The target is 2'-deoxynucleoside 5'-phosphate N-hydrolase 1 from Candidatus Thorarchaeota.

Target sequence: MKKARIYWANALFSDADRKFNEVSVERVRAEGHTIFLPQEAFKDDADPTNEEIFRIDTQDLQSSDIVVACLDQFPIDSGVACEIGVAYASSIPVIGLYTDIRSNRKGPGRMYKNQYVLGAIEVNGEIVESIEELIKAIPKYL

Starting nanobody, numbered sequentially along its chain: EVQLVESGGGVVQPGGSLRLSCVASRIIVSGSTQAWYRQTPGNQRDWLATILLRGKTVYADSVKGRFTVSRDNAKNTVYLQMNSLRPEDTALYYCRDNLYKYWGQGTLVTVSS

Computed backbone of the complex, before any changes:
């Protein structure tokens, strides 16, 4: 099976965000993929500048085979949206991960996602709704 | 209004070749990613091949080396060249553009002796 180098793009601010990232990344690493997870890039006592964060994250993103971008925040996290744009400009496929259970809701209560951001994913990638679907999708873009 | 129309299916003997066509209207294939899938009755659609925005191609293990996806931007058409066909390749074949999530009618390929 072909293995990917993956940049993991998600919010990392709340305990819930960090826990979701840890569990999800472990599932994908178990398939043999290498993942850069930004919350792992600095030691607990580090205090990186904005430029340091941007440079480290962007360098790894631009050397990746695939970007996985979580879309669960409402609105989509601004850092994630920027990273999707960088991936598009770098010709790196993006797989959007949208696990919000309201994703299949029909009728007037349907949650809106920014069309420009979704378009930037879909021209060179796809959106999936679970880690299982993500794992199956990765080989389609290597 | 947006359509991707599959054609080129037919009946062939094992070991034979076919070229499938996917003609797009109201979208430009060079501005997007397309993929080929196939489906047998009672089963999910199986992914076969992807042609990415910049022309990189990716193949499922089951067809790698036998199938080739390509794009002719002047004709706004995506092709699937299928060589060394086997009875298990018998299926309804679909193309899909990543921006437009609807399935067409497909084109039937039958491989039988």

Every structure and binding outcome here is computed, and none has been measured.

Problem: If L53H/R54N were made in CDR2 of the starting nanobody, our first template, would predicted binding suffer?

Solution: Yes, it would suffer greatly. In the template, Leu53 rests against the target's Tyr88, Val123 and Asn124, with a backbone hydrogen bond to Asn124, while Arg54 hydrogen-bonds to the target's Ser91. The variant cannot be placed reliably on the target. Polar histidine may suit this partly hydrophobic patch poorly, but the trial cannot separate the two mutations.

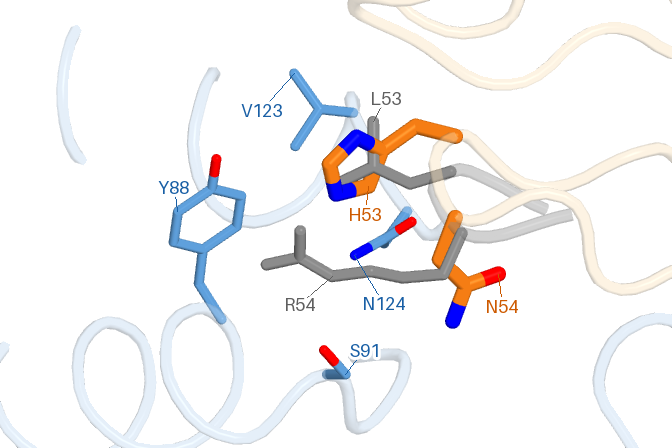
L53H/R54N is shown near the target's Tyr88, Ser91, Val123 and Asn124, with old side chains gray, new ones orange and target residues blue. The close-ups each come from a single predicted structure, whose polar contacts are dashed; a bond that most other predictions lack is treated as absent in the text.

Problem: May I ask whether G31I/R54N, in CDR1 and CDR2, is bad news for predicted binding?

Solution: No, it is neither good nor bad, and the template stays. Ile31, like the glycine before it, only grazes the target's Val123. The shorter Asn54 gives up the hydrogen bond to the target's Ser91. Unless isoleucine is compensating, that bond seems dispensable, which points suspicion at L53H in the previous trial.

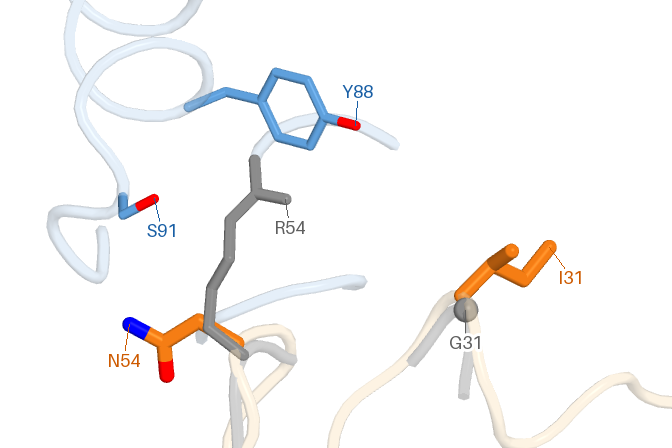
G31I/R54N is shown with the target's Tyr88 and Ser91.

Problem: Might the CDR2 variant K56R/V58S be expected to bind more poorly?

Solution: No, it should bind better, and it becomes the template. Lys56 only brushed the target's Tyr141 and Leu142, whereas Arg56 lies against Pro93 and hydrogen-bonds to the backbone of Tyr141. Val58 leaned on the target's Lys140, Tyr141 and Leu142, and Ser58 now hydrogen-bonds to the backbone of Lys140 and Leu142. Exposed carbonyls at the end of this target helix probably welcome donors, though neither mutation can take the credit alone.

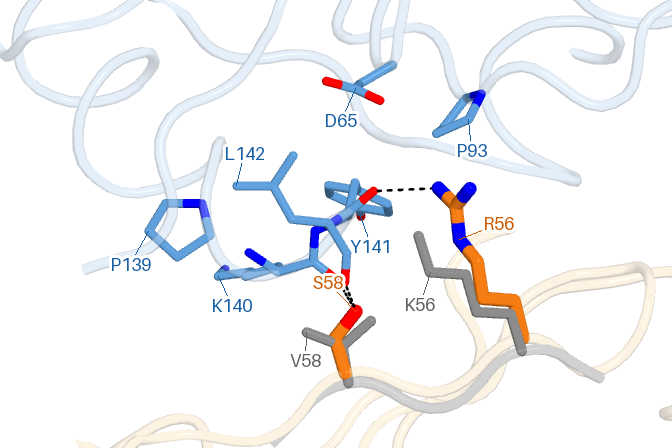
K56R/V58S is shown with the target's Asp65, Pro93 and Pro139 through Leu142.

Problem: If T50S were made in CDR2, would binding suffer in the model?

Solution: Yes, it would, so Thr50 stays. Both residues hydrogen-bond to the backbone of the target's Lys140, and the contacts do not explain the drop. Threonine's extra methyl group may help hold the hydroxyl in position.

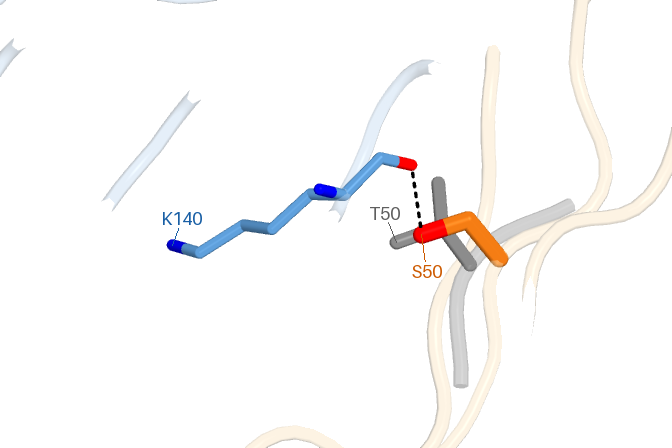
T50S is shown beside the target's Lys140.

Problem: Would you mind telling me whether R56V in CDR2 is bad news for predicted binding?

Solution: Yes, it is, and Arg56 is kept. Arginine reaches the target's Pro93 and the backbone of Tyr141, while valine makes no lasting contact with the target. This position appears to reward a long side chain that can donate a hydrogen bond.

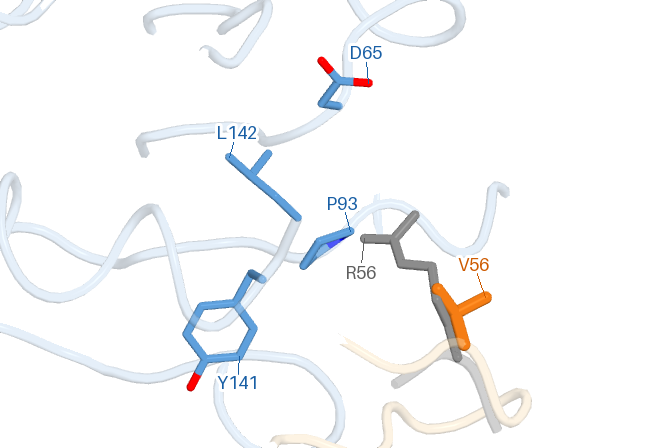
R56V is shown with the target's Asp65, Pro93, Tyr141 and Leu142.

Problem: Might the CDR2 variant L52G be expected to bind more poorly?

Solution: Yes, much poorer binding is expected, and Leu52 stays. Leucine sits against the target's Tyr141, but glycine merely skims Asn124. The binder's Leu53 and Ser58 also lose their hydrogen bonds to the target's Asn124 and Lys140, respectively. The binder's Arg56 gains contact with the target's Leu142, and its Lys64 comes near the like-charged Lys2 of the target. Removing this hydrophobic support seems to shift the whole interface.

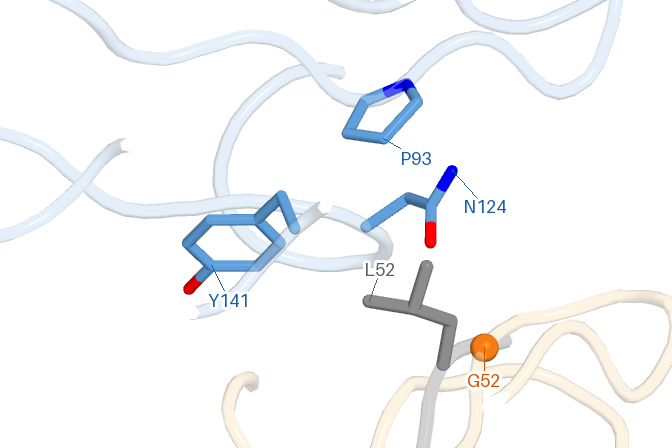
L52G is shown with the target's Pro93, Asn124 and Tyr141.

Problem: If S32Y were made in CDR1, would predicted binding suffer?

Solution: Yes, it would, and the template is unchanged. Tyr32 presses on the target's Val123, which serine hardly reached. However, the binder's Thr33, Leu53 and Ser58 each lose a hydrogen bond, to the target's Val123, Asn124 and Lys140 respectively. The bulky ring probably gains its contact by pushing the binder out of position.

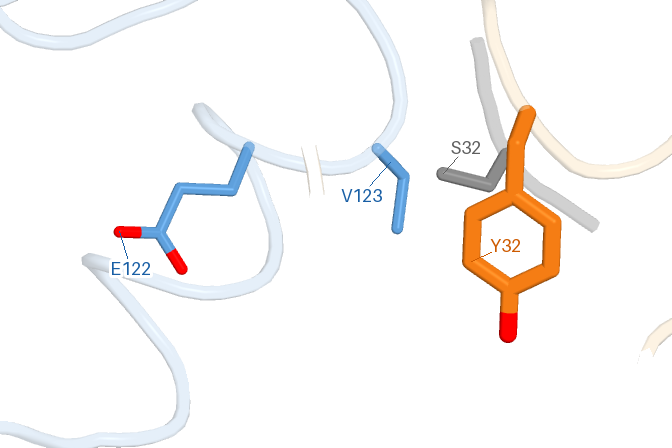
S32Y is shown with the target's Glu122 and Val123.

Problem: May I ask whether L53F/N98G, in CDR2 and CDR3, is bad news for modelled binding?

Solution: Yes, it is very bad news, and neither mutation is kept. In the template, Leu53 fits against the target's Tyr88 and Asn124, and Asn98 hydrogen-bonds to the target's Tyr141 and the backbone of Gly125. No dependable binding mode emerges for the variant. Phenylalanine may be too bulky, and glycine has no side chain to make those bonds, so either could be responsible.

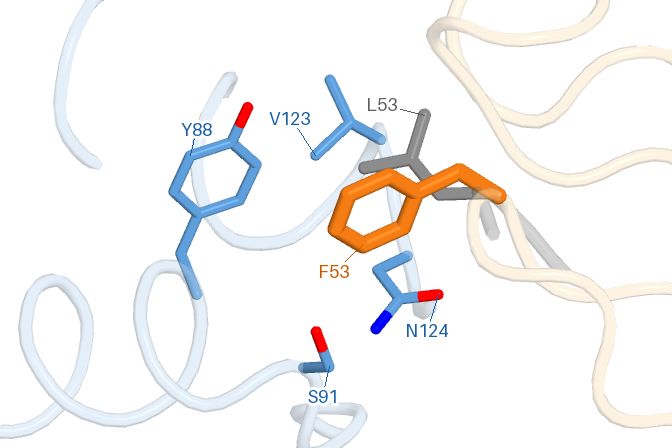
L53F is shown with the target's Tyr88, Ser91, Val123 and Asn124.

Problem: Might the CDR2 variant L52S be expected to bind more poorly?

Solution: Yes, far poorer binding is expected, so leucine remains. Leu52 covers the target's Tyr141, and with serine the model finds no convincing placement. Like glycine, serine probably offers too little nonpolar surface to the aromatic ring.

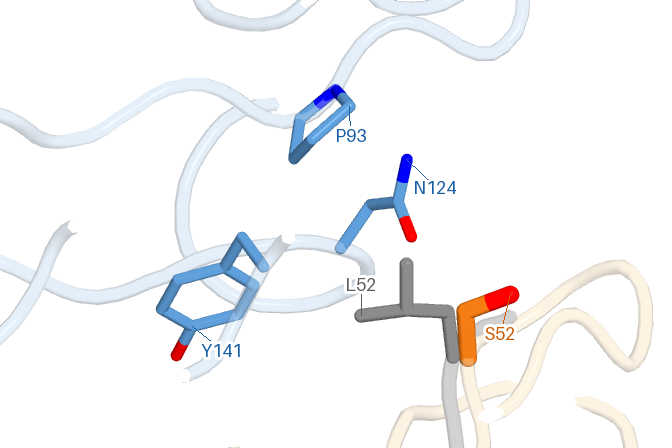
L52S is shown with the target's Pro93, Asn124 and Tyr141.

Problem: If S32G were made in CDR1, would predicted binding suffer?

Solution: No, it would actually improve, and this variant becomes the template. Serine and glycine both make only glancing contact with the target's Val123, so the contacts offer no explanation. Since tyrosine fared worse here, a smaller, more flexible residue may help the neighbouring Thr33 settle against the target's backbone.

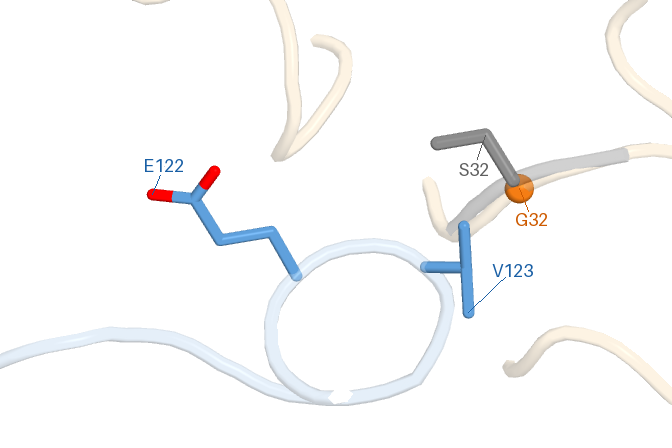
S32G is shown with the target's Glu122 and Val123.

Problem: I would like to ask whether N98D in CDR3 is bad news for predicted binding.

Solution: Yes, it is very bad news, and Asn98 stays. Its hydrogen bonds to the target's Gly125 backbone and Tyr141 give way to a complex the model cannot settle on. Aspartate has nearly the same shape, but its side chain cannot donate a hydrogen bond and brings negative charge near the target's Glu122 and Glu126. Either difference could account for the loss.

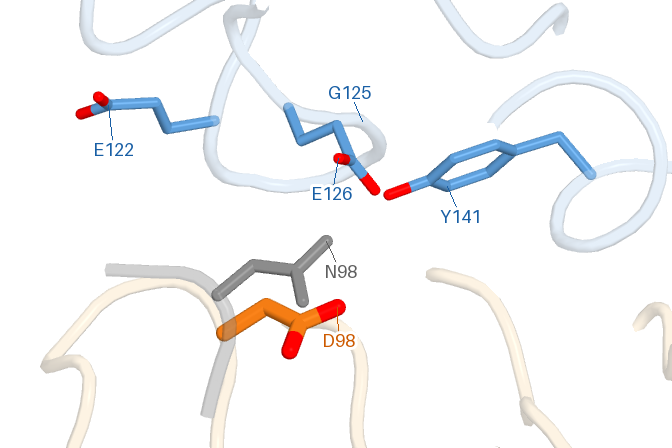
N98D is shown with the target's Glu122, Gly125, Glu126 and Tyr141.

Problem: Might L53M/N98G, in CDR2 and CDR3, be expected to bind more poorly?

Solution: Yes, much poorer binding is expected, and the template stands. Met53 keeps leucine's contacts with the target's Tyr88 and Asn124 and adds Ser91, but loses the backbone bond to Asn124. Gly98 forfeits both of asparagine's hydrogen bonds and only skirts the target's Glu122, Val123 and Gly125.

Elsewhere, the binder's Gly31 gains a backbone bond to the target's Tyr88, and its Thr33 meets Asn124 but loses a bond to Val123. The binder's Trp47 parts from the target's Pro139, and its Arg54 stops bonding to Ser91. Given the N98D result, losing asparagine is a likely cause, although methionine is not cleared.

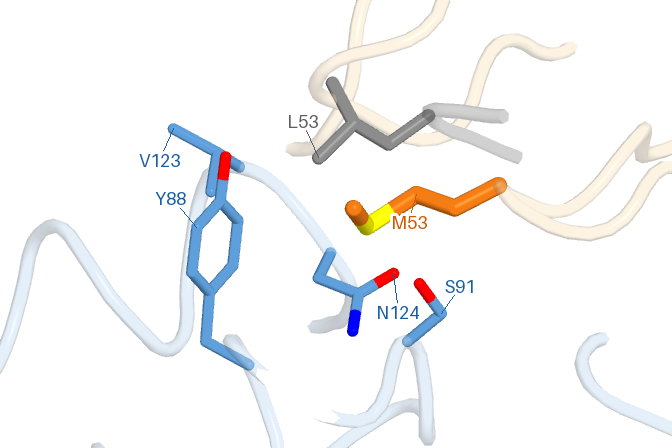
L53M is shown with the target's Tyr88, Ser91, Val123 and Asn124.

Problem: If G31K were made in CDR1, would binding suffer in the model?

Solution: No, it would improve, and Lys31 joins the template. Lysine, like glycine, scarcely meets the target's Val123, so no new contact accounts for the gain. An effect on loop shape or a distant attraction to acidic target residues is possible, but speculative.

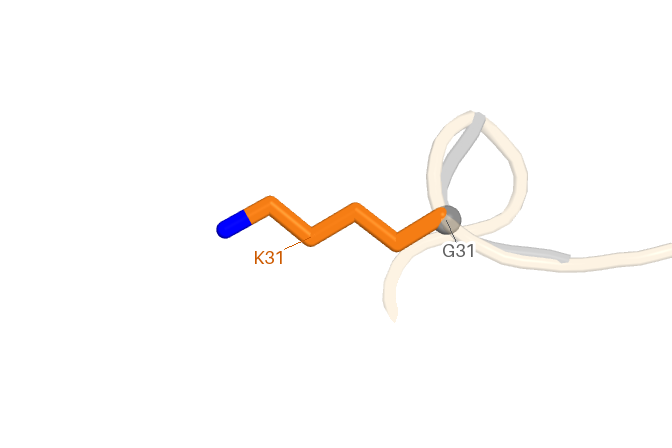
G31K is shown with no target residue close enough to be drawn.

Problem: May I ask whether L52S/L99K, in CDR2 and CDR3, is bad news for predicted binding?

Solution: Yes, it is very bad news, and both leucines stay. Leu52 normally rests on the target's Tyr141, and Leu99 on its Glu122 and Val123, but the variant has no trustworthy placement. L52S alone did as much to an earlier template, so we learn little about Lys99.

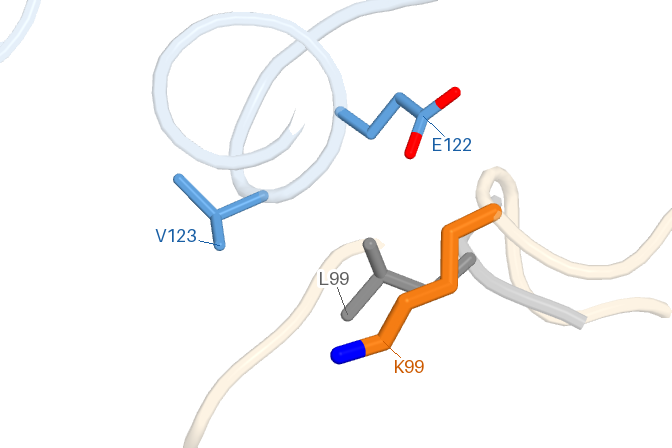
L99K is shown with the target's Glu122 and Val123.

Problem: Might the CDR2 variant S58G be expected to bind more poorly?

Solution: Yes, far poorer binding is expected, so Ser58 is retained. Serine nestles against the target's Lys140 and hydrogen-bonds to the backbone there and at Leu142. Glycine keeps only a faint contact with Leu142, and the binder's Thr50 loses its own bond to Lys140. A side chain here seems to steady its neighbours as well as gripping the target.

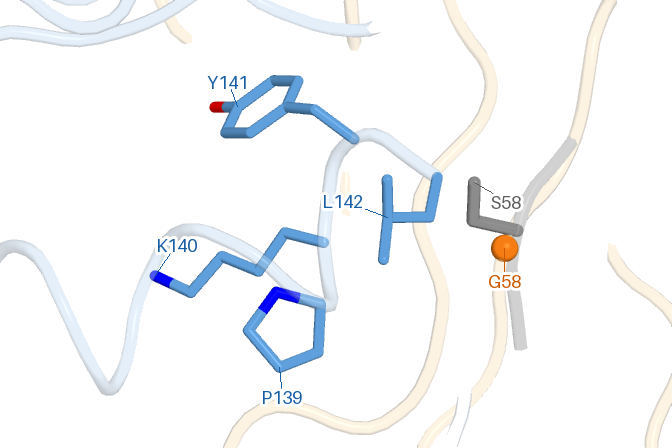
S58G is shown with the target's Pro139, Lys140, Tyr141 and Leu142.

Problem: If L52S were made in the present template, which carries Lys31 and Gly32, would predicted binding suffer?

Solution: Yes, it would suffer greatly, and Leu52 is kept. Without leucine against the target's Tyr141, the model again yields no reliable complex. The gains in CDR1 apparently cannot replace this hydrophobic contact.

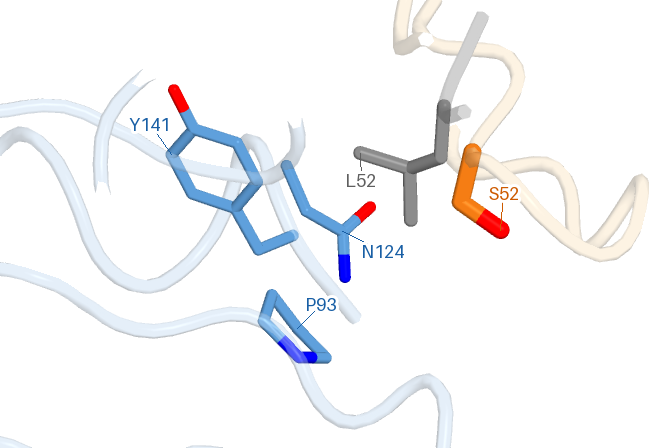
L52S is shown with the target's Pro93, Asn124 and Tyr141.

The best design overall carries G31K/S32G/K56R/V58S. It is predicted to bind far better than the starting nanobody, and its interface is modelled with confidence.

Final sequence: EVQLVESGGGVVQPGGSLRLSCVASRIIVSKGTQAWYRQTPGNQRDWLATILLRGRTSYADSVKGRFTVSRDNAKNTVYLQMNSLRPEDTALYYCRDNLYKYWGQGTLVTVSS

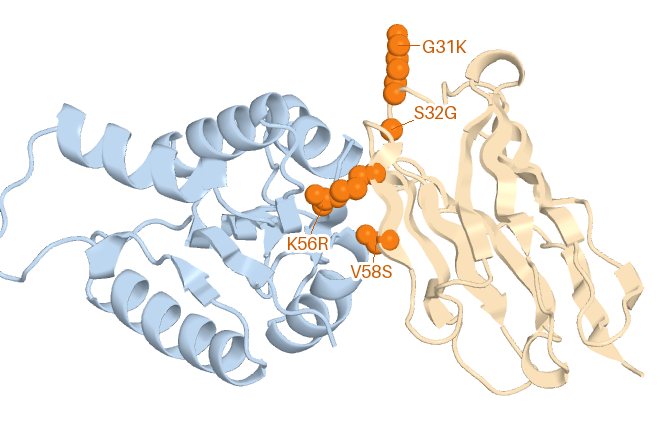
The whole final complex is shown with the target pale blue, the binder pale orange and side chains that differ from the start as orange spheres.

What does this target want from a binder? The predictions favor hydrophobic cover and a neutral amide around its Tyr141: Leu52 against the ring, and Asn98 bonding to both Tyr141 and Gly125. Along the target's backbone from Lys140 to Leu142, they favor hydrogen-bond donors, namely Thr50, the long Arg56 and the small Ser58. In CDR1 they prefer Gly32 and Lys31, for reasons the contacts leave open.

The modelled interface also uses Thr33 against the target's Val123 backbone, Leu53 against Tyr88 and Asn124, framework Trp47 against Pro139 and Lys140, Leu99 against Glu122 and Val123, and Lys101 in a salt bridge with Glu122. None of these binder residues is varied alone, so their individual worth is uncertain. The binder's Arg54 appears more negotiable.

The predictions argue against a small residue at binder position 52, aspartate and probably glycine at 98, glycine at 58, valine at 56, serine at 50 and a bulky ring at 32.